# Tuning a nanobody against a Streptobacillus felis toxin 50 domain protein

The surface this nanobody covers is built from helices, neighbouring loops and a little strand, with exposed hydrophobic side chains among charged ones. It belongs to the bacterial toxin 50 domain-containing protein of Streptobacillus felis. All structures and binding outcomes here are computer predictions, not measurements.

Target sequence: MRELSKKEVKIKYSKNEFNKLQKLDNKTKIRKIESVDSLESAKKFFLERVRPETINKMENGAITGVGYNGETYTIRDYSKMGDQPVTIDINGNGFSNNKIKFIKK

Starting nanobody: QVQLVESGGGLVQPGGSLRLSCVDSRSTLSITRLNWYRQAPGKERELVAALFVSGSTHYADSVKGRFTISRDNAKNTVYLQMRDLKPEDTAVYYCNLVDTENLRQSPWGQGTQVTVSS

Numbering is sequential along each chain, not an antibody scheme. Initially, the binder's CDR1 reaches target L47, P52 and Y68, CDR2 lies against target K7, V9, I11 and E48, and CDR3 covers target K43, L47 and I63. Each candidate is made from and compared with the best design so far, called the reference.

## Candidate 1: S56Q+H58T+L103Y

Predicted affinity is lower with S56Q+H58T+L103Y. In the reference, binder S56 and H58 rest against target V9 and I11 respectively, while binder L103 sits among target K43, F46, L47 and I63. The candidate has no reliable pose, and with CDR2 and CDR3 altered together, no single change can be blamed.

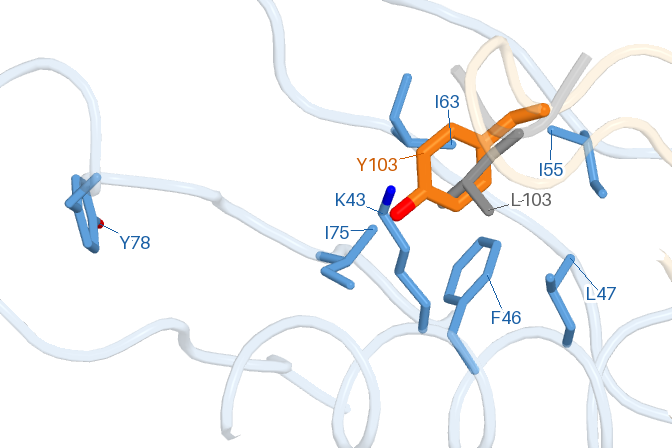
L103Y, with the old side chain in gray, the new one in orange and target residues, including K43, F46, L47 and I63, in blue. These views use one predicted model apiece and draw its polar contacts as dashes; the discussion ignores those that don't recur across predictions.

## Candidate 2: R33W+V98F+T100Y

R33W+V98F+T100Y is predicted to be damaging. All three original side chains touch target L47, and binder R33 also hydrogen bonds to target Y68 and the backbone of target L47 and V50. Placing several aromatics around one leucine may crowd the site, though there is no dependable complex in which to check.

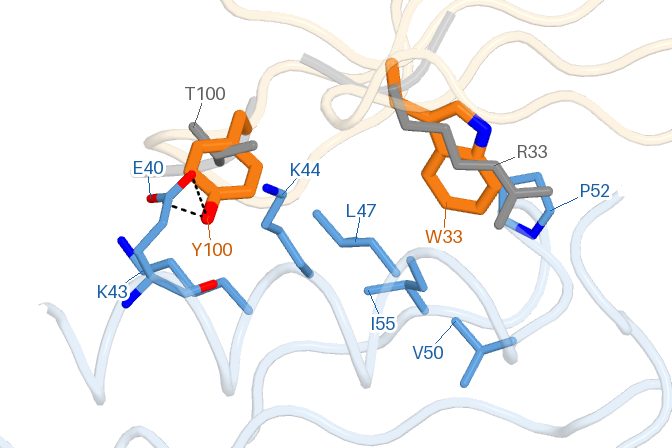
R33W and T100Y beside target K43, L47, V50 and P52.

## Candidate 3: T32N+R33S+L103F

T32N+R33S+L103F is predicted to be tolerated, with about the same affinity, so the reference stays. Binder position 32 makes no steady contact either way. S33 gives up the arginine's contacts, while F103 keeps the leucine's partners and adds target Y78.

The pose also shifts: binder H58 gains target Y68, binder F52 leaves target V9, and binder V98 leaves target L47 and I55. The arginine looks dispensable, although gains and losses could be cancelling.

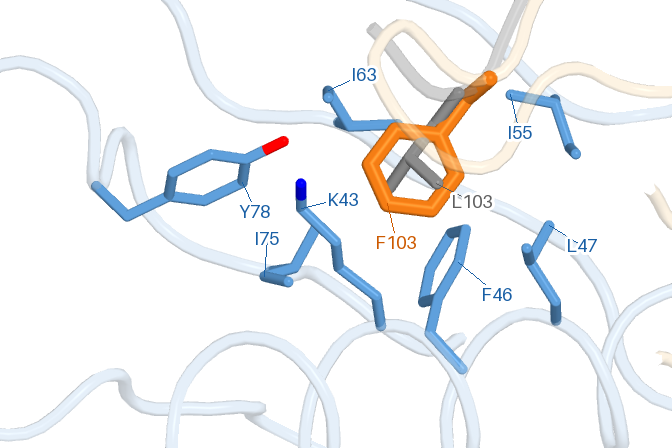
L103F among target K43, F46, L47, I63 and Y78.

## Candidate 4: T57M+Y59H+V98W

With T57M+Y59H+V98W, predicted affinity is lower. Binder T57 normally hydrogen bonds to the backbone of target K7 and V9, Y59 only grazes target E8, and V98 fits against target L47, P52 and I55. The candidate cannot be placed with confidence. Tryptophan may be too bulky at 98, as phenylalanine may have been, but neither is tested alone.

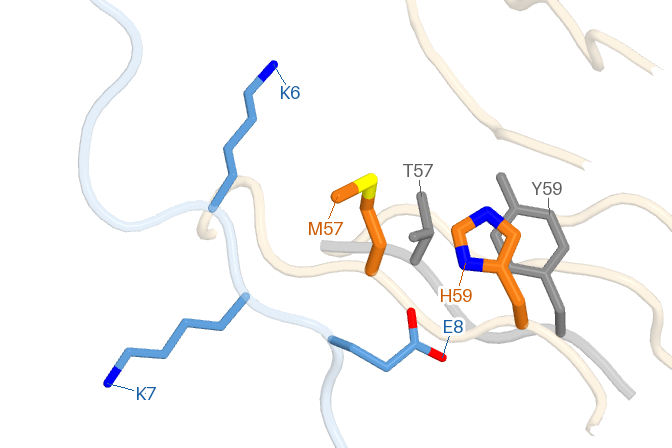
T57M and Y59H next to target K6, K7 and E8.

## Candidate 5: N102K

N102K leaves predicted affinity essentially unchanged and is not kept. This CDR3 asparagine just brushes target I63 and Y78, and the lysine brushes only I63. Binder L103 loses its contact with target F46 at no evident cost. Position 102 appears peripheral.

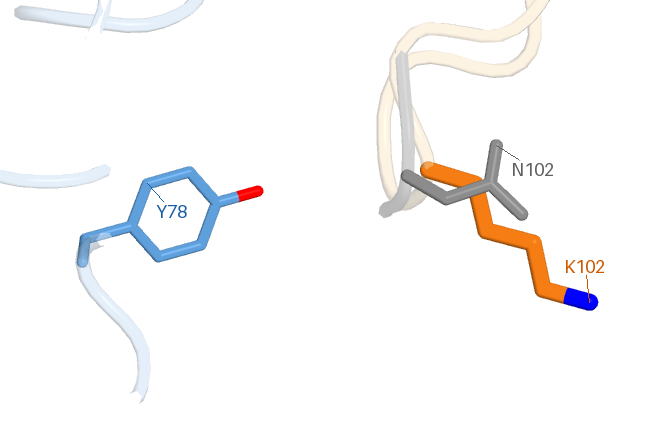
N102K near target Y78.

## Candidate 6: R33N

Predicted affinity is higher with R33N, which becomes the reference. The arginine's hydrogen bonds to target L47, V50 and Y68 disappear, along with its packing, and the asparagine only skims target L47. Elsewhere, binder F52 loses target I11, V98 loses target I55, and T100 loses its backbone bond to target K43.

These losses do not explain the gain. Perhaps confining a long, charged side chain here costs more than its hydrogen bonds repay.

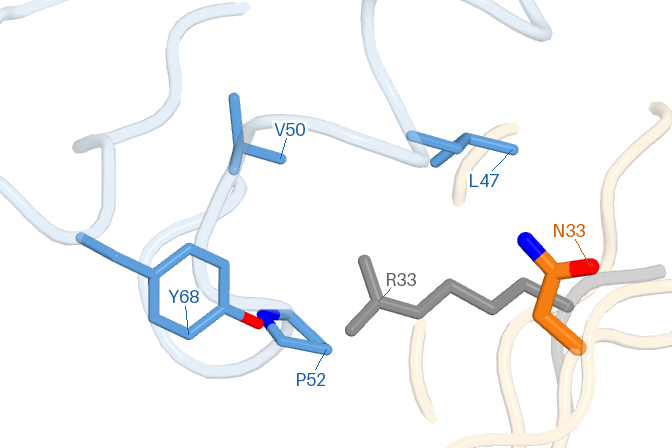
R33N facing target L47, V50, P52 and Y68.

## Candidate 7: F52K+T100I+E101R

F52K+T100I+E101R is predicted to be advantageous, and all three changes carry forward. Where binder F52 lay against target V9 and E48, K52 runs along target I11, E48 and Y68 and hydrogen bonds to Y68 and the backbone of target L47 and V50. These are the former partners of binder R33, now reached from CDR2. Lysine suits such a site, with a hydrocarbon stem for packing and an amine that can donate to carbonyls.

In CDR3, I100 extends its packing from target L47 to K43 and K44. R101 keeps a backbone bond to target K43 and removes a negative charge near target E40. Binder N33 gains a bond to the target L47 backbone, and the binder's own framework L47 meets target P52 and E53. In exchange, binder Y37 loses its bond to target E53, and T57 its backbone pairing with target K7 and V9. The credit cannot be divided among the changes.

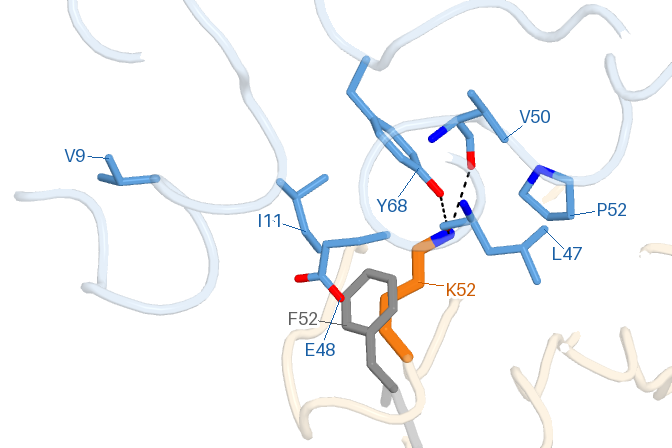
F52K surrounded by target I11, L47, E48, V50 and Y68.

## Candidate 8: S54N+I100M+Q105W

Predicted affinity is far lower for S54N+I100M+Q105W. In the reference, binder S54 hydrogen bonds to target E48, Q105 bonds to the backbone of target P52, and I100 lies on target K43, K44 and L47. No trustworthy pose emerges. Disturbed hydrogen bonds and the bulk of tryptophan are both plausible causes.

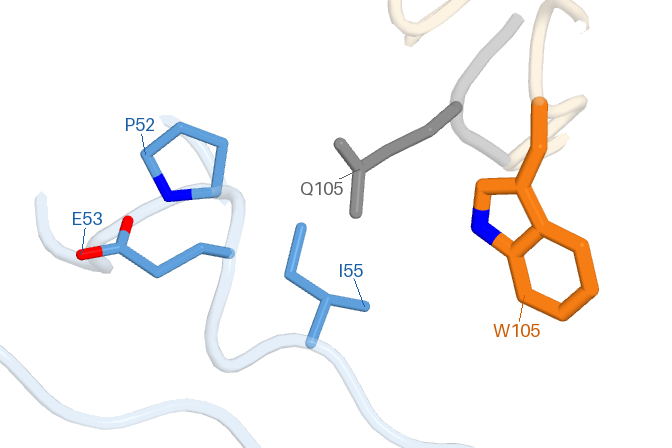
Q105W overlaid on the reference pose, near target P52, E53 and I55.

## Candidate 9: N33I+K52Y+L103S

N33I+K52Y+L103S is predicted to be severely damaging. The binding mode is unresolved, but each change plausibly removes something useful. Isoleucine's side chain cannot hydrogen bond to the target L47 backbone, tyrosine lacks the amine of binder K52, and serine offers little to cover target K43, L47 and I63.

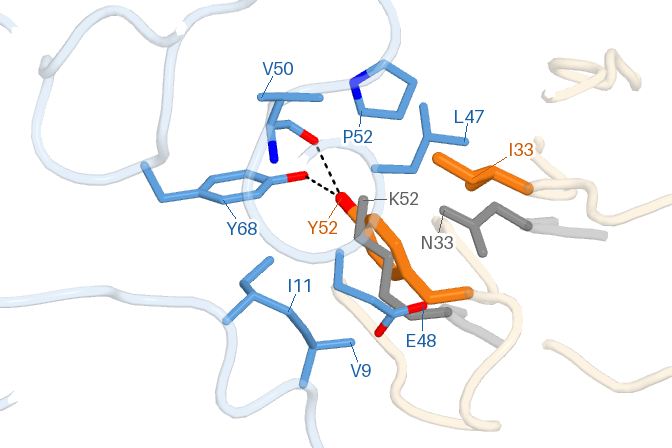
K52Y and N33I with target I11, L47, E48, V50 and Y68.

## Candidate 10: N35T+V98K+L103I

For N35T+V98K+L103I, predicted affinity is much lower. Binder N35 ordinarily touches target P52, while V98 and L103 both contact target L47. A lysine pressed against that hydrophobic residue is a reasonable suspect, though the branching of threonine or isoleucine could also spoil the fit. Without a credible pose, these remain guesses.

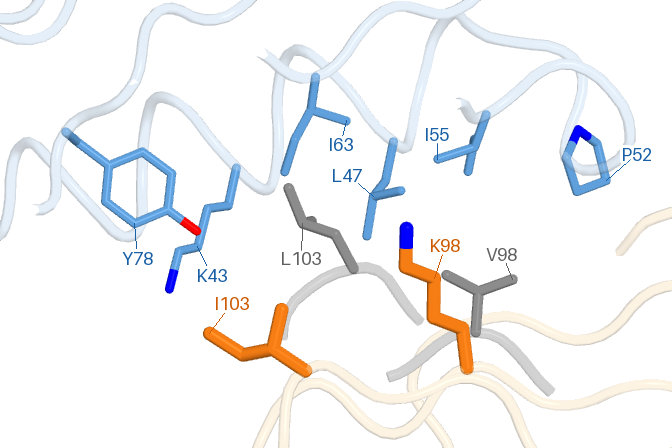
L103I and V98K superimposed on the reference pose, by target K43, L47, P52 and I63.

## Candidate 11: N35G+S54V+S56D

N35G+S54V+S56D is predicted to be very damaging. In the reference, binder S54 and S56 both hydrogen bond to target E48. Valine has no hydroxyl to offer, aspartate brings a like charge, and glycine removes the side chain touching target P52. Poor pairing with E48 is a sensible inference, although the candidate's placement is uncertain.

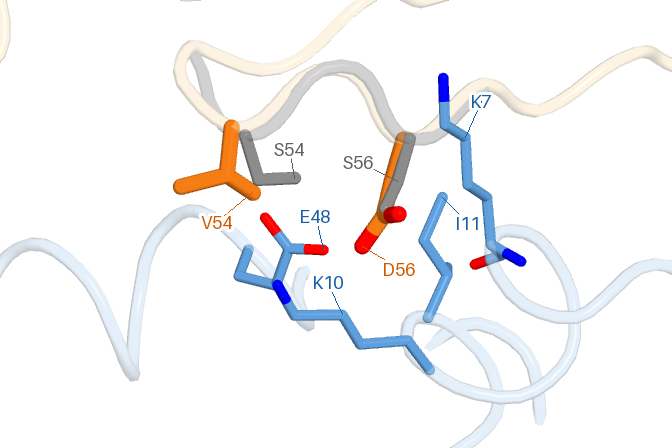
S56D and S54V laid onto the reference pose, beside target K7, I11 and E48.

## Candidate 12: H58Y+D99S+R104Q

With H58Y+D99S+R104Q, predicted affinity is higher, and this becomes the reference. Binder H58 lay against target I11 and Y68. The tyrosine keeps the Y68 contact and trades I11 for a hydrogen bond to target R51.

R104Q removes a positive charge close to target K57, while position 99 hardly touches target L47 before or after. The new bond and the reduced repulsion may both contribute.

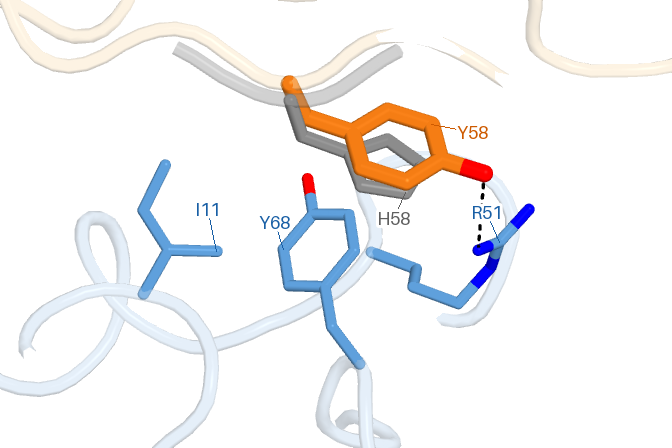
H58Y alongside target I11, R51 and Y68.

## Candidate 13: Y58N

Y58N alone gives lower predicted affinity. Asparagine contacts target I11 and Y68, much as histidine did, and loses the bond to target R51. This isolates a contribution from binder Y58, probably because its ring can lie against target Y68 while holding a hydroxyl within reach of the arginine.

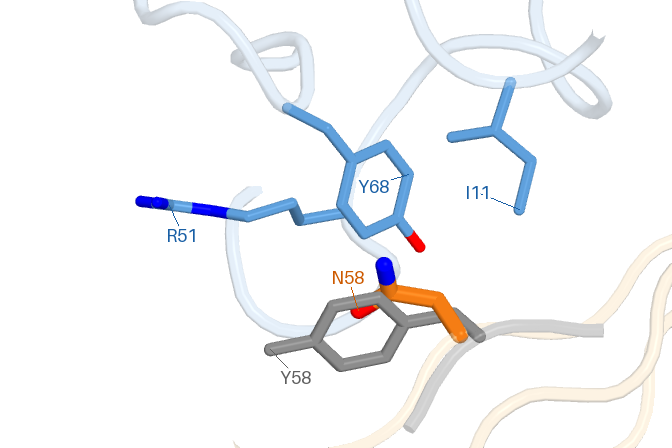
Y58N alongside target I11, R51 and Y68.

## Candidate 14: S56F+I100L+L103K

S56F+I100L+L103K is predicted to be strongly damaging. Phenylalanine removes the hydroxyl that bonds to target E48, leucine reshapes the contact with target K43, K44 and L47, and lysine puts a positive charge where binder L103 meets target K43, L47 and I63. No convincing complex is available to show which matters most.

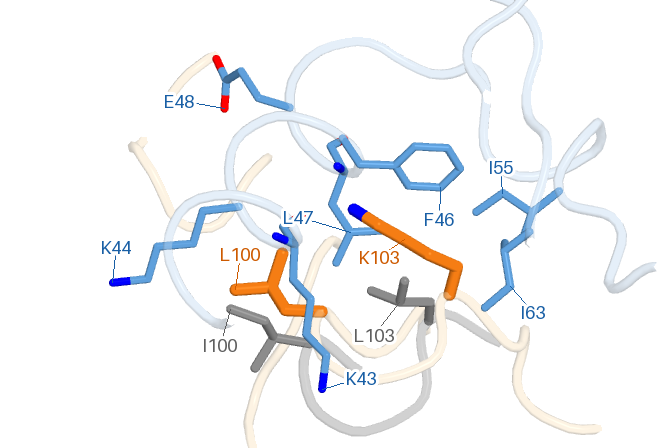
L103K and I100L overlaid on the reference pose, against target K43, K44, L47 and I63.

## Candidate 15: Y58N+I100V+L103E

Predicted affinity is far lower with Y58N+I100V+L103E. The pose is unreliable, but the drop exceeds that of Y58N alone, which implicates the CDR3 changes. Valine only trims binder I100, so the likelier problem is a charged glutamate against target L47 and I63, even with target K43 nearby.

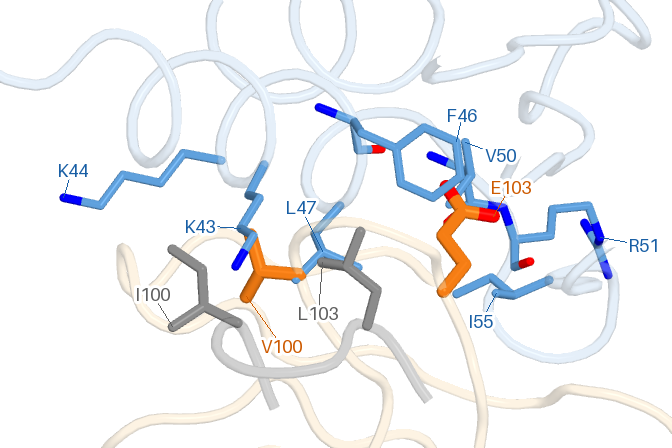
L103E and I100V placed on the reference pose, near target K43, K44, F46 and L47.

## Candidate 16: I100N

I100N is predicted to be tolerated, with no clear gain, and the reference stands. Asparagine still lies against target K43 and L47, gives up target K44 and adds a hydrogen bond to target E40. Binder position 100 apparently does not need a hydrophobic side chain.

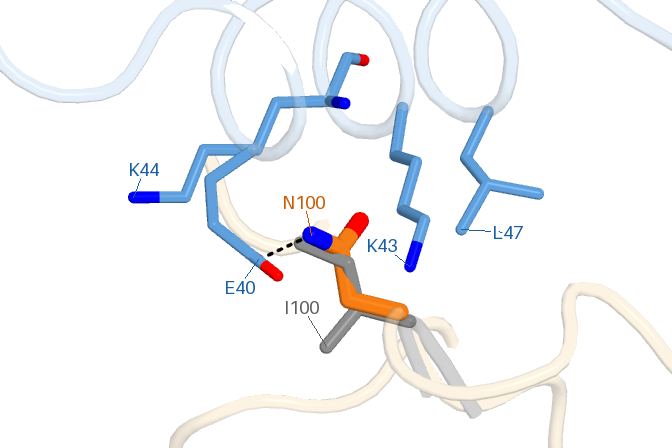
I100N beside target E40, K43, K44 and L47.

## Candidate 17: S56E

S56E is predicted to be damaging. Glutamate keeps the serine's contact with target I11 but loses its hydrogen bond to target E48. Binder S54 gains a backbone bond to E48, while binder Q105 stops packing against target P52. Replacing a donor with an acid beside another acid probably explains the decline, consistent with S56D in candidate 11.

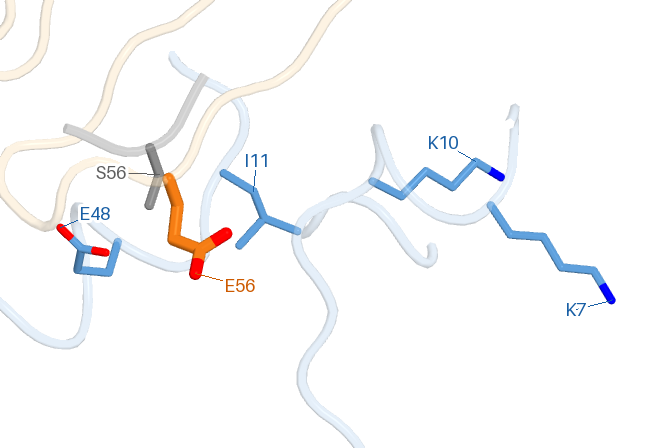
S56E near target K7, K10, I11 and E48.

## Candidate 18: T32S+V53L+I100T

T32S+V53L+I100T is predicted to be advantageous and becomes the reference. Binder positions 32 and 53 make no lasting target contact before or after. Restoring T100 gives up packing against target K43, K44 and L47, and the backbone bond to K43 passes from binder R101 to T100. The contacts do not account for the improvement, which might reflect loop shape.

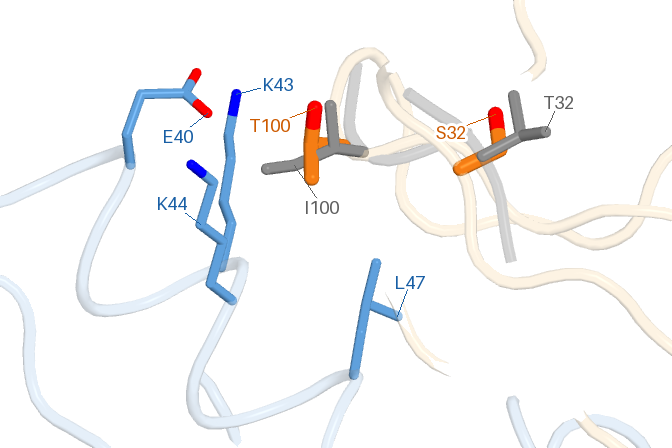
I100T and T32S with target E40, K43, K44 and L47.

## Candidate 19: K52E+L103V+Q105N

K52E+L103V+Q105N has much lower predicted affinity. Glutamate cannot donate the hydrogen bonds that binder K52 makes to the target backbone, and it would sit beside target E48. The shorter V103 may fall short of target I63 and I75, as N105 may of target P52. Charge reversal is a natural suspect, but it is not isolated and the pose is undetermined.

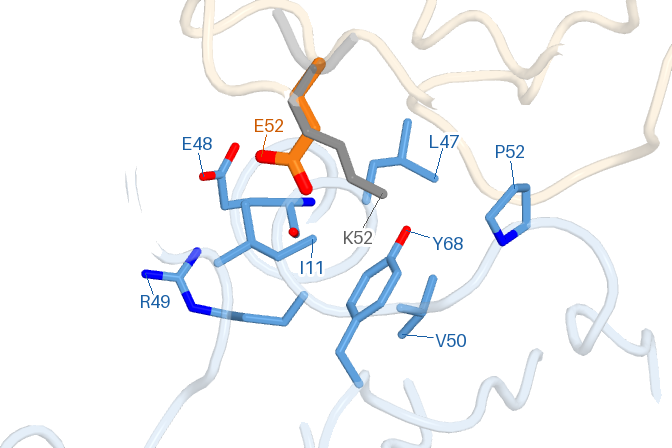
K52E superimposed on the reference pose, among target L47, E48, V50 and Y68.

## The final design

Candidate 18 is the best overall, with a confidently modelled interface and far higher predicted affinity than the start. It carries T32S+R33N+F52K+V53L+H58Y+D99S+E101R+R104Q, with position 100 back at threonine.

Final sequence: QVQLVESGGGLVQPGGSLRLSCVDSRSTLSISNLNWYRQAPGKERELVAALKLSGSTYYADSVKGRFTISRDNAKNTVYLQMRDLKPEDTAVYYCNLVSTRNLQQSPWGQGTQVTVSS

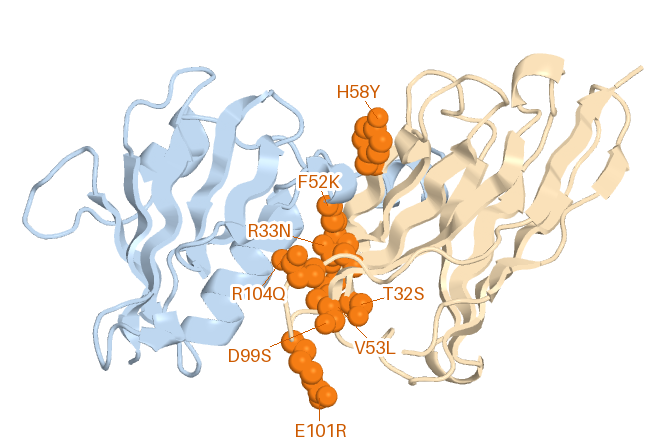
The final complex, with the target in pale blue, the binder in pale orange and side chains that differ from the start as orange spheres.

## What this target wants from a binder

The predictions favor hydrogen bond donors in CDR2: lysine at 52 for target Y68 and the backbone of target L47 and V50, serines at 54 and 56 for target E48, and tyrosine at 58 for target R51 and Y68. In CDR1, they prefer asparagine to arginine at 33. Single changes support the choices at 33, 56 and 58, while the others rest on combined changes and modelled contacts.

In CDR3, they favor hydrophobic side chains at 98 and 103, with V98 on target L47 and I55, and L103 on target K43, L47, I63 and I75. Phenylalanine at 103 is tolerated in one combination, and positions 100 and 102 allow some variation. Binder N35, Y37, L47 and Q105 complete the interface around target P52 and E53.

The predictions argue against an acid at binder position 56. More tentatively, they disfavor an acid at 52, bulky or charged residues at 98, polar or charged residues at 103, and like charges facing target E40 or K57.